Student: The target is a DUF3459 domain-containing protein from Enterobacteriaceae: MPLLPDARRHNGQVLRTAPGFVAVSWQFPQGQLSLALNIGQQSQPLPAMPGETLFAWPQESGELPQHSLIVRLAKGAAQ

The starting nanobody, numbered sequentially, is: EVQLVESGGGLVEAGGSLRLSCVASGLTGRLIILAWFRQVPGQEREFVSHIVALNDRTYYADSVKGRFTISRDNAKNAMYLQMNELKPDDTAVYYCAAFEISGRRLTPESFKSFWGQGTQVTVSS

The two are predicted to dock like this:
Amino acid sequence: MPLLPDARRHNGQVLRTAPGFVAVSWQFPQGQLSLALNIGQQSQPLPAMPGETLFAWPQESGELPQHSLIVRLAKGAAQ
Amino acid sequence: EVQLVESGGGLVEAGGSLRLSCVASGLTGRLIILAWFRQVPGQEREFVSHIVALNDRTYYADSVKGRFTISRDNAKNAMYLQMNELKPDDTAVYYCAAFEISGRRLTPESFKSFWGQGTQVTVSS
């Protein structure tokens, strides 16, 4: 069950970027989805990403190591 | 099926230029990043450059900044890497990659990376 809005609608927001790193969020009726991806060689600080961690690779930490991903979901952002 | 196909590699003398192309087909998810990586045999794959899909901003590894330029043409489903002032240390297999979130449920399997087969760049001194 996809929680993400239609890809053709640009409702995402970039939270932070750096070489090899991006953090983004999307708003949808059930809440806010946030994702941080680090494909570079340097650890990167995470921006504010509210909610529960849905998955993380590798294990969640205060910084996002190289070749890693974290996805969080904050429920209850209803209209 | 997702396919990424690189082209444009070759042999060039130091100081020269090459332009790599990557043509994508079959991408159906929410694109996060388009990127170039490179790999020397026996070493780990190294990040070179990326484009953030949401805003088209570009980023580079320090080793290539100022010499390489990444771009894309969404109408052609293509990404490019213009490589100027090439050095012997730039010799590697160059890979294009796409990183997406997709699928019916948001699980670890919803995150996908796709890779081309690579194109060889050899810079002679």
């Amino acid at each position: 069950m996809p929680l993400l809005p239609d890809a053709r609608r640009h409702n995402g927001q970039v939270l932070r970027t750096a070489p090899g790193f991006v953090a983004v969020s999307w708003q949808f009726p059930q809440g806010q989805l946030s994702l941080a991806l680090n494909i570079g060689q340097q650890s990167q600080p995470l921006p504010a990403m509210p909610g529960e961690t849905l998955f993380a690779w590798p294990q969640e930490s205060g910084e996002l190591p190289q070749h890693s991903l974290i996805v969080r979901l904050a429920k209850g952002a209803a209209q | 099926e997702v396919q990424l196909v690189e082209s444009g590699g070759g042999l060039v003398e130091a100081g020269g230029s090459l332009r790599l192309s990557c043509v994508a087909s079959g991408l159906t998810g929410r694109l996060i990043i388009l990127a170039w990586f490179r790999q020397v045999p026996g070493q780990e794959r190294e990040f070179v450059s990326h484009i953030v899909a949401l805003n088209d901003r570009t980023y580079y590894a320090d080793s290539v900044k100022g010499r390489f330029t990444i771009s894309r043409d969404n109408a052609k489903n293509a990404m490019y890497l213009q490589m100027n002032e090439l050095k012997p240390d730039d010799t590697a297999v160059y890979y294009c990659a796409a990183f997406e979130i997709s699928g019916r449920r948001l699980t670890p399997e919803s995150f996908k990376s796709f890779w081309g087969q690579g194109t060889q760049v050899t810079v002679s001194s």

Tutor: Every structure and binding effect here is computed, a judgment from a predicted interface rather than a measurement.

Student: The binder's Ile33, in CDR1, rests against the target's Val22, Leu37 and Ile39. Does Ile33→Leu tighten or loosen the modelled complex?

Tutor: Neither, so the starting design remains the incumbent. Leucine meets the same residues, and its similar size and hydrophobicity probably make it an even exchange.

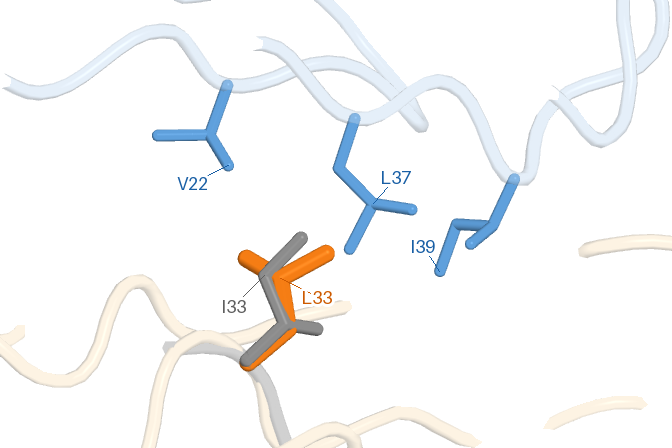
Ile33→Leu beside target Val22, Leu37 and Ile39, with the old side chain gray, the new one orange and target residues blue. These views use one predicted model apiece and draw its polar contacts as dashes; the text counts only contacts that most of the models share.

Student: Take Ile33→Met with Arg104→Tyr and Thr107→Asp. In CDR3, Arg104 grazes target Met1 and Pro2, and Thr107 grazes target Phe55. Does predicted binding rise?

Tutor: No, it falls, and the variant is dropped. Its placement is too uncertain to read contacts from, and no single substitution can be blamed.

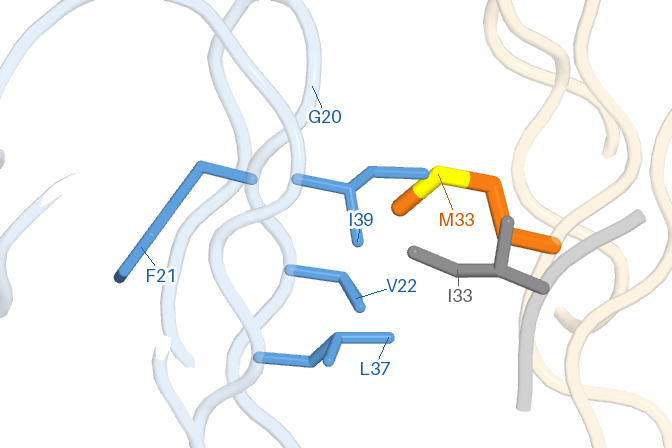
Ile33→Met with target Gly20, Phe21, Val22, Leu37 and Ile39.

Student: Would Arg104→Pro, at that light contact, change the predicted binding?

Tutor: Essentially no, so arginine stays. Proline's backbone forms a hydrogen bond with the backbone of target Leu3, without evident benefit.

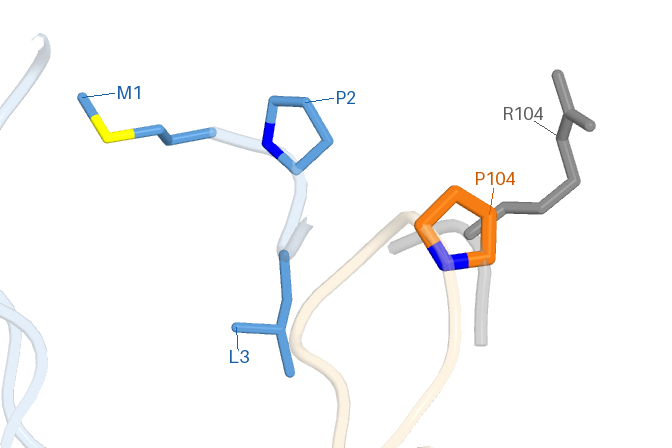
Arg104→Pro with target Met1, Pro2 and Leu3.

Student: Would Arg104→Thr count as affinity-maturing?

Tutor: No, predicted affinity stays flat and the incumbent stands. Threonine only brushes target Leu4. Arginine's length and charge seem dispensable here.

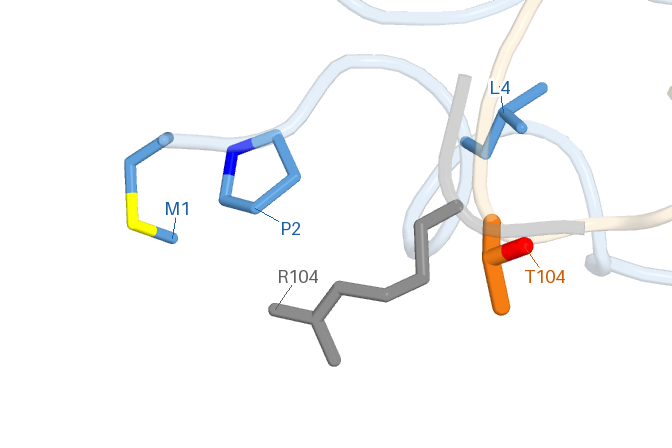
Arg104→Thr near target Met1, Pro2 and Leu4.

Student: The binder's Val52, in CDR2, touches target Val22, and its Phe99, in CDR3, lies against target Leu37 and Ile39. What do Val52→Met, Phe99→Met and Arg104→Ile together do to the modelled complex?

Tutor: They loosen it greatly and are discarded, with no reliable pose emerging. Flexible methionines may fit less snugly than a compact valine and a flat ring, but the effects cannot be separated.

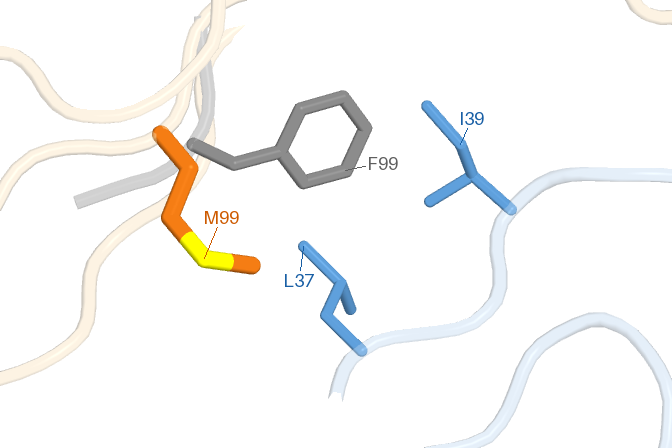
Phe99→Met with target Leu37 and Ile39, the variant laid onto the earlier design's pose.

Student: Does predicted binding rise with Arg104→Tyr alone, beside target Met1 and Pro2?

Tutor: No, it falls, so we keep arginine. The docking is uncertain, but since proline and threonine are tolerated, the bulky ring is a likelier problem than the lost charge. It could also account for the earlier decline with Ile33→Met and Thr107→Asp.

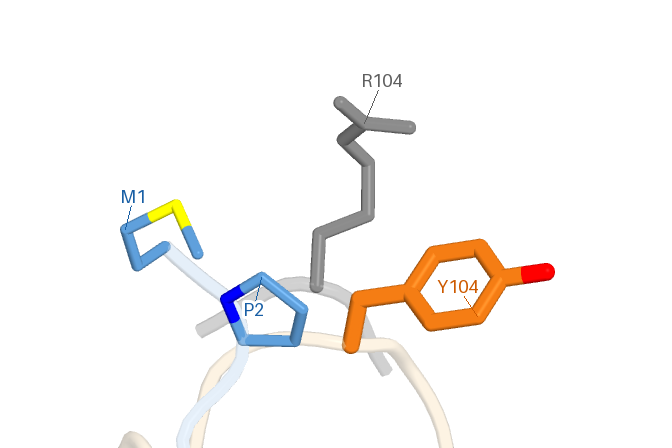
Arg104→Tyr near target Met1 and Pro2.

Student: The binder's His50, in CDR2, sits against target Pro19 and Gly20 and hydrogen-bonds to the Gly20 backbone. Would His50→Val bind any differently?

Tutor: Yes, far more weakly by prediction, and histidine stays. No trustworthy pose results. Valine's side chain is shorter and cannot hydrogen-bond, so it probably gives up an anchor on this target loop.

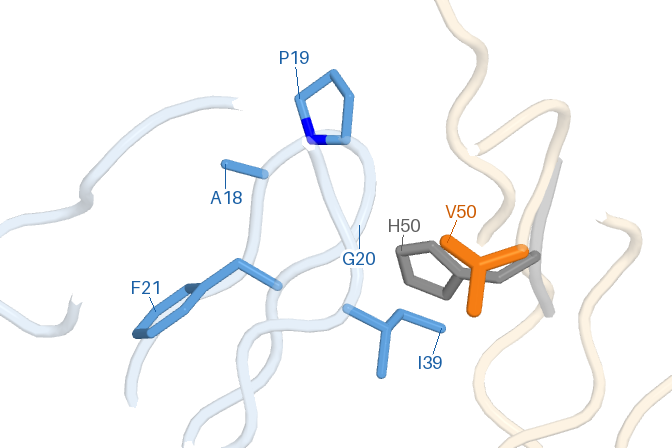
His50→Val with target Ala18, Pro19, Gly20, Phe21 and Ile39, the variant laid onto the earlier design's pose.

Student: The binder's Leu54, in CDR2, covers target Gly12, Val14 and Val24. Would Leu54→Arg, with Ile33→Leu and Thr107→Val, mature affinity?

Tutor: No, predicted affinity erodes sharply, leaving the pose in doubt and the incumbent in place. Ile33→Leu is neutral alone, which points toward the other two. I suspect arginine's charge on a nonpolar patch, though it is not isolated.

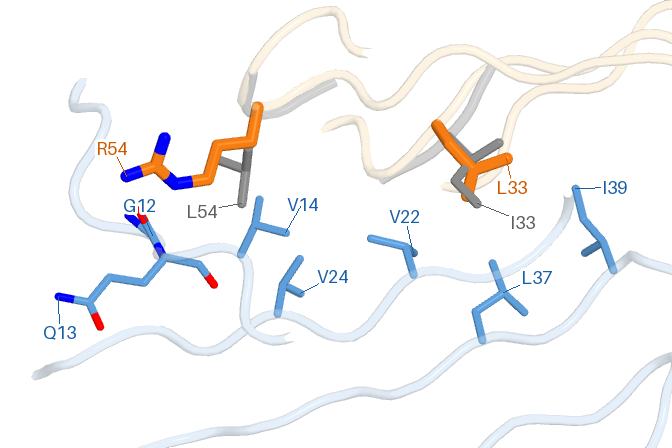
Leu54→Arg and Ile33→Leu with target Gly12, Val14, Val22, Val24, Leu37 and Ile39, the variant laid onto the earlier design's pose.

Student: Does Phe99→Tyr, against target Leu37 and Ile39, tighten or loosen the modelled complex?

Tutor: It tightens it, and this variant becomes the incumbent. Tyrosine keeps an aromatic ring on the same residues. Its hydroxyl has no identified partner, so the contacts do not explain the gain.

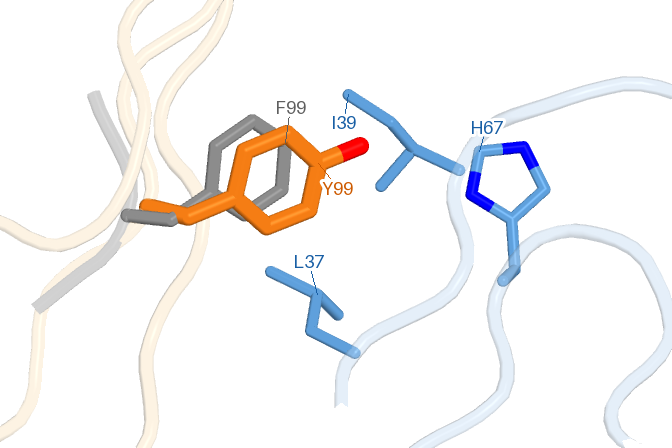
Phe99→Tyr with target Leu37, Ile39 and His67.

Student: Back at the binder's contact with target Val22, Leu37 and Ile39, does computed binding rise after Ile33→Trp?

Tutor: No, it falls steeply, so isoleucine stays. The binder has no dependable placement. A site that accepts isoleucine or leucine probably lacks room for tryptophan's double ring.

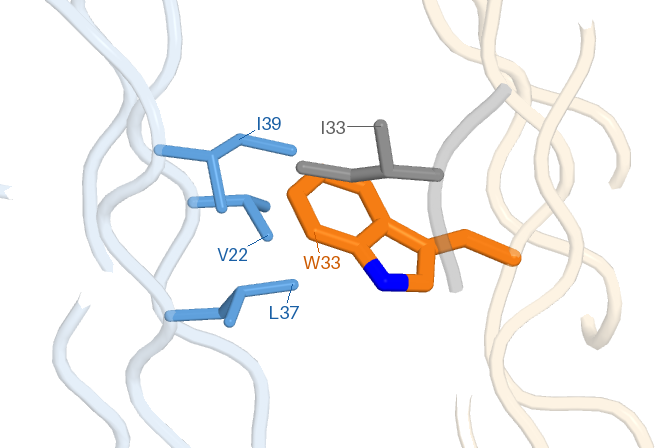
Ile33→Trp with target Val22, Leu37 and Ile39.

Student: In the incumbent's CDR3, Leu106 touches the target's Leu4, Leu33 and Leu54. Would Leu106→Ile alter predicted binding?

Tutor: Yes, it strengthens it, and Ile106 joins Tyr99 in the incumbent. Isoleucine trades target Leu4 for Leu3 and adds Phe55. The binder's Ile101 gains target Trp26 and Leu35, and its Phe111 gains Phe55, although its Arg30 loses a hydrogen bond to the target's Asp6 backbone. Branching nearer the backbone may settle CDR3 better on this hydrophobic surface.

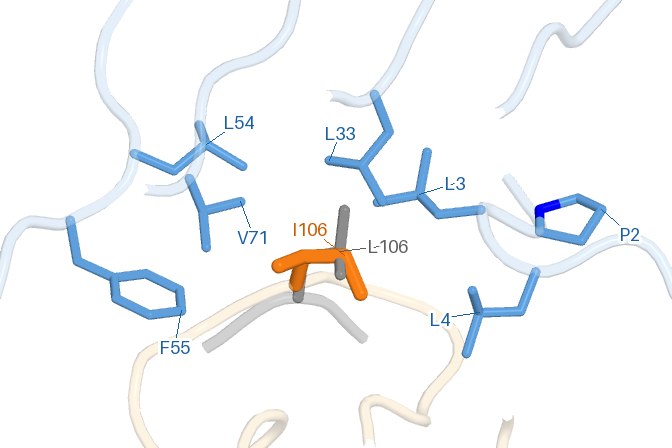
Leu106→Ile with target Leu3, Leu4, Leu33, Leu54 and Phe55.

Student: The binder's Phe111, also in CDR3, now spans target Leu37, Phe55 and Leu69. Is Phe111→Met affinity-maturing?

Tutor: No, it erodes predicted affinity and is set aside. Methionine keeps Leu69 and reaches target Leu35, but loses Leu37 and Phe55. The binder's Ile32 also shifts from target Leu35 to Trp26. A broad ring seems to bridge this patch better than a thin chain.

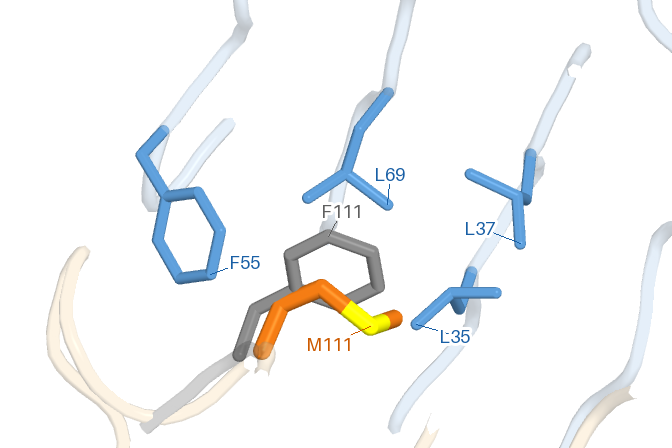
Phe111→Met with target Leu35, Leu37, Phe55 and Leu69.

Student: The binder's Thr107 just skims target Phe55. Does Thr107→Asn tighten or loosen things?

Tutor: Neither; the modelled complex holds about as well, and threonine stays. Asparagine is just as marginal a contact, so swapping these small polar residues probably matters little.

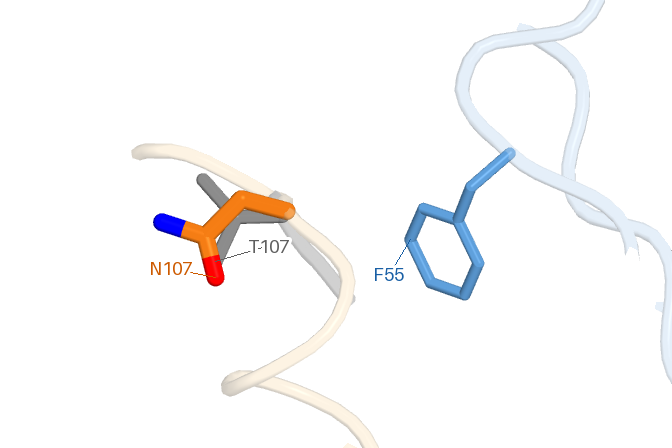
Thr107→Asn near target Phe55.

Student: Does predicted binding rise after Tyr99→Glu, where the ring meets target Leu37 and Ile39?

Tutor: No, it drops sharply, and tyrosine is retained. Glutamate keeps only Leu37. The binder's Arg45 gains a hydrogen bond with target Gln41, but its Phe47 loses target Ile39, Ile101 loses Leu35, and Arg30 loses Trp26. Replacing a ring with a charge on hydrophobic ground probably unsettles the wider interface.

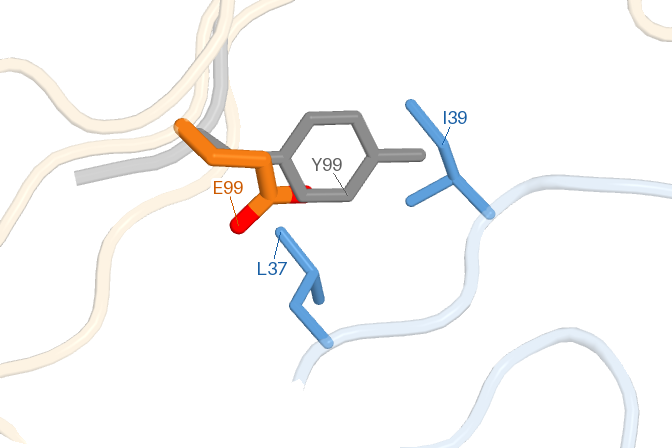
Tyr99→Glu with target Leu37 and Ile39.

Student: Gly103, in the binder's CDR3, hardly reaches target Leu4. Would Gly103→Ile bind any differently?

Tutor: Essentially no differently in the prediction, so glycine stays. Isoleucine finds target Phe28, while the binder's Ile106 loses target Phe55. The gain and loss may cancel.

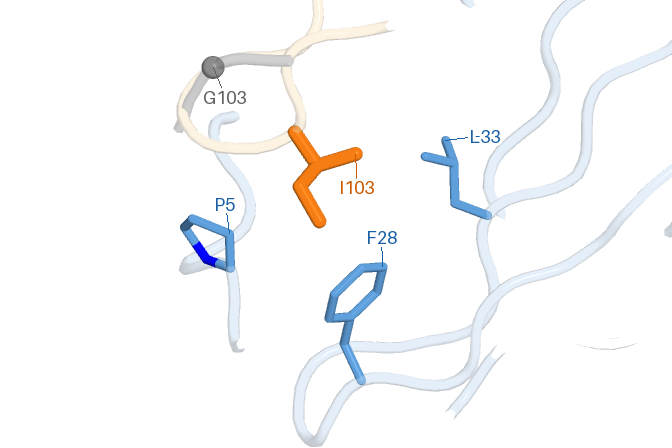
Gly103→Ile with target Pro5, Phe28 and Leu33, the old binder laid onto the new pose.

Student: The binder's Asn55, in CDR2, touches target Val14, and its Ile101 lies on target Trp26 and Leu35. Would Asn55→Met, Ile101→Gly and Thr107→Tyr together mature affinity?

Tutor: No, predicted affinity erodes greatly, with no convincing pose, and all are dropped. Glycine removes a hydrophobic side chain and loosens the loop, a plausible cause, but either larger replacement could also interfere.

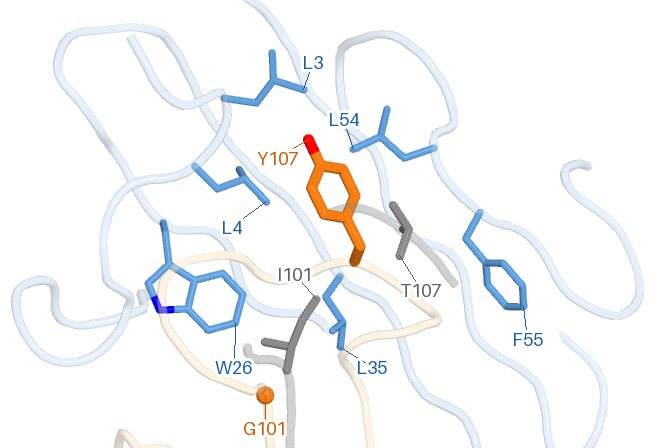
Ile101→Gly and Thr107→Tyr with target Leu3, Leu4, Trp26, Leu35, Leu54 and Phe55.

Student: The binder's Tyr59, in CDR2, hydrogen-bonds to target Thr17 and lies along Thr17, Ala18 and Pro19. Its Ile106 touches target Leu3, Leu33, Leu54 and Phe55. Do Tyr59→Arg, Ile106→Leu and Ile33→Leu tighten or loosen the modelled complex?

Tutor: They tighten it, and all carry forward. Arg59 keeps tyrosine's contacts and adds a hydrogen bond to the Thr17 backbone. The binder's Leu33 keeps isoleucine's partners, and its His50 trades target Pro19 for Phe21. Leu106 returns to target Leu4, Leu33 and Leu54, while the binder's Ile101 loses target Leu35 and its Phe111 loses Phe55.

Arginine is the likeliest contributor, since Ile33→Leu was neutral and isoleucine had outperformed leucine at 106, but no variant isolates it.

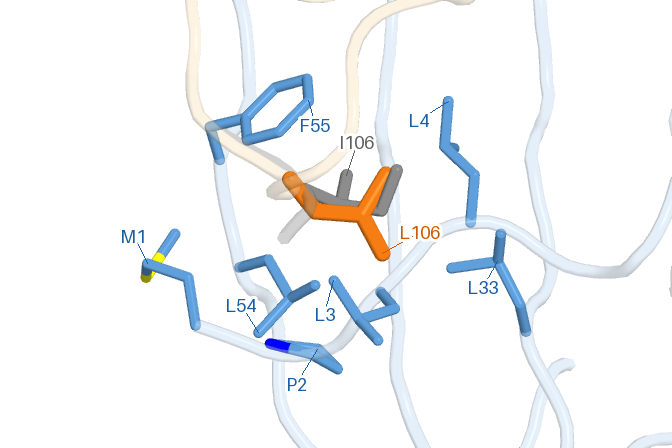
Ile106→Leu with target Leu3, Leu4, Leu33, Leu54 and Phe55.

Student: Which design is best overall?

Tutor: That one, differing from the start by Ile33→Leu, Tyr59→Arg and Phe99→Tyr. Its predicted binding is far better, though confidence in its interface is only moderate.

Its sequence is: EVQLVESGGGLVEAGGSLRLSCVASGLTGRLILLAWFRQVPGQEREFVSHIVALNDRTRYADSVKGRFTISRDNAKNAMYLQMNELKPDDTAVYYCAAYEISGRRLTPESFKSFWGQGTQVTVSS

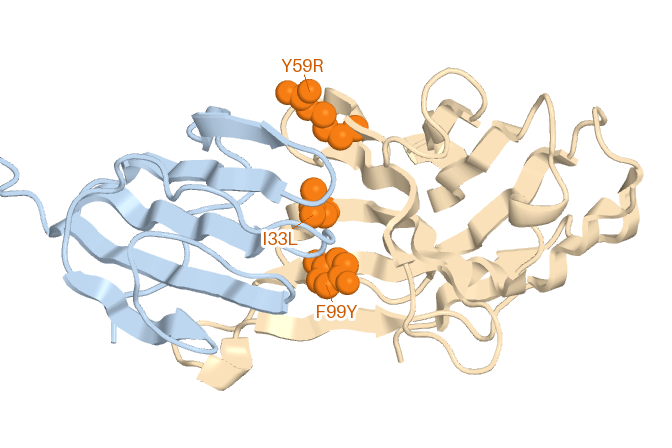
The whole final complex, with the target pale blue, the binder pale orange and side chains that differ from the start as orange spheres.

Student: What does this target want from a binder?

Tutor: The predictions favor well-fitted hydrophobic side chains over its strands. On the binder, that means isoleucine or leucine at 33 and an aromatic at 99, preferably tyrosine, both against target Leu37 and Ile39. They also favor phenylalanine at 111, reaching target Leu37 and Leu69, and leucine or isoleucine at 106, against target Leu33 and Leu54. Keeping the binder's Val52, Leu54 and Ile101 looks prudent, though that rests on combined substitutions.

The target loop from Thr17 to Gly20 appears to want hydrogen bonds, supplied by the binder's His50 and Arg59. Binder positions 103, 104 and 107 tolerate some changes without predicted gain.

The predictions argue against bulky rings at binder positions 33 and 104, valine at 50, methionine at 111, and charge on the hydrophobic patches, clearly glutamate at 99 and possibly arginine at 54.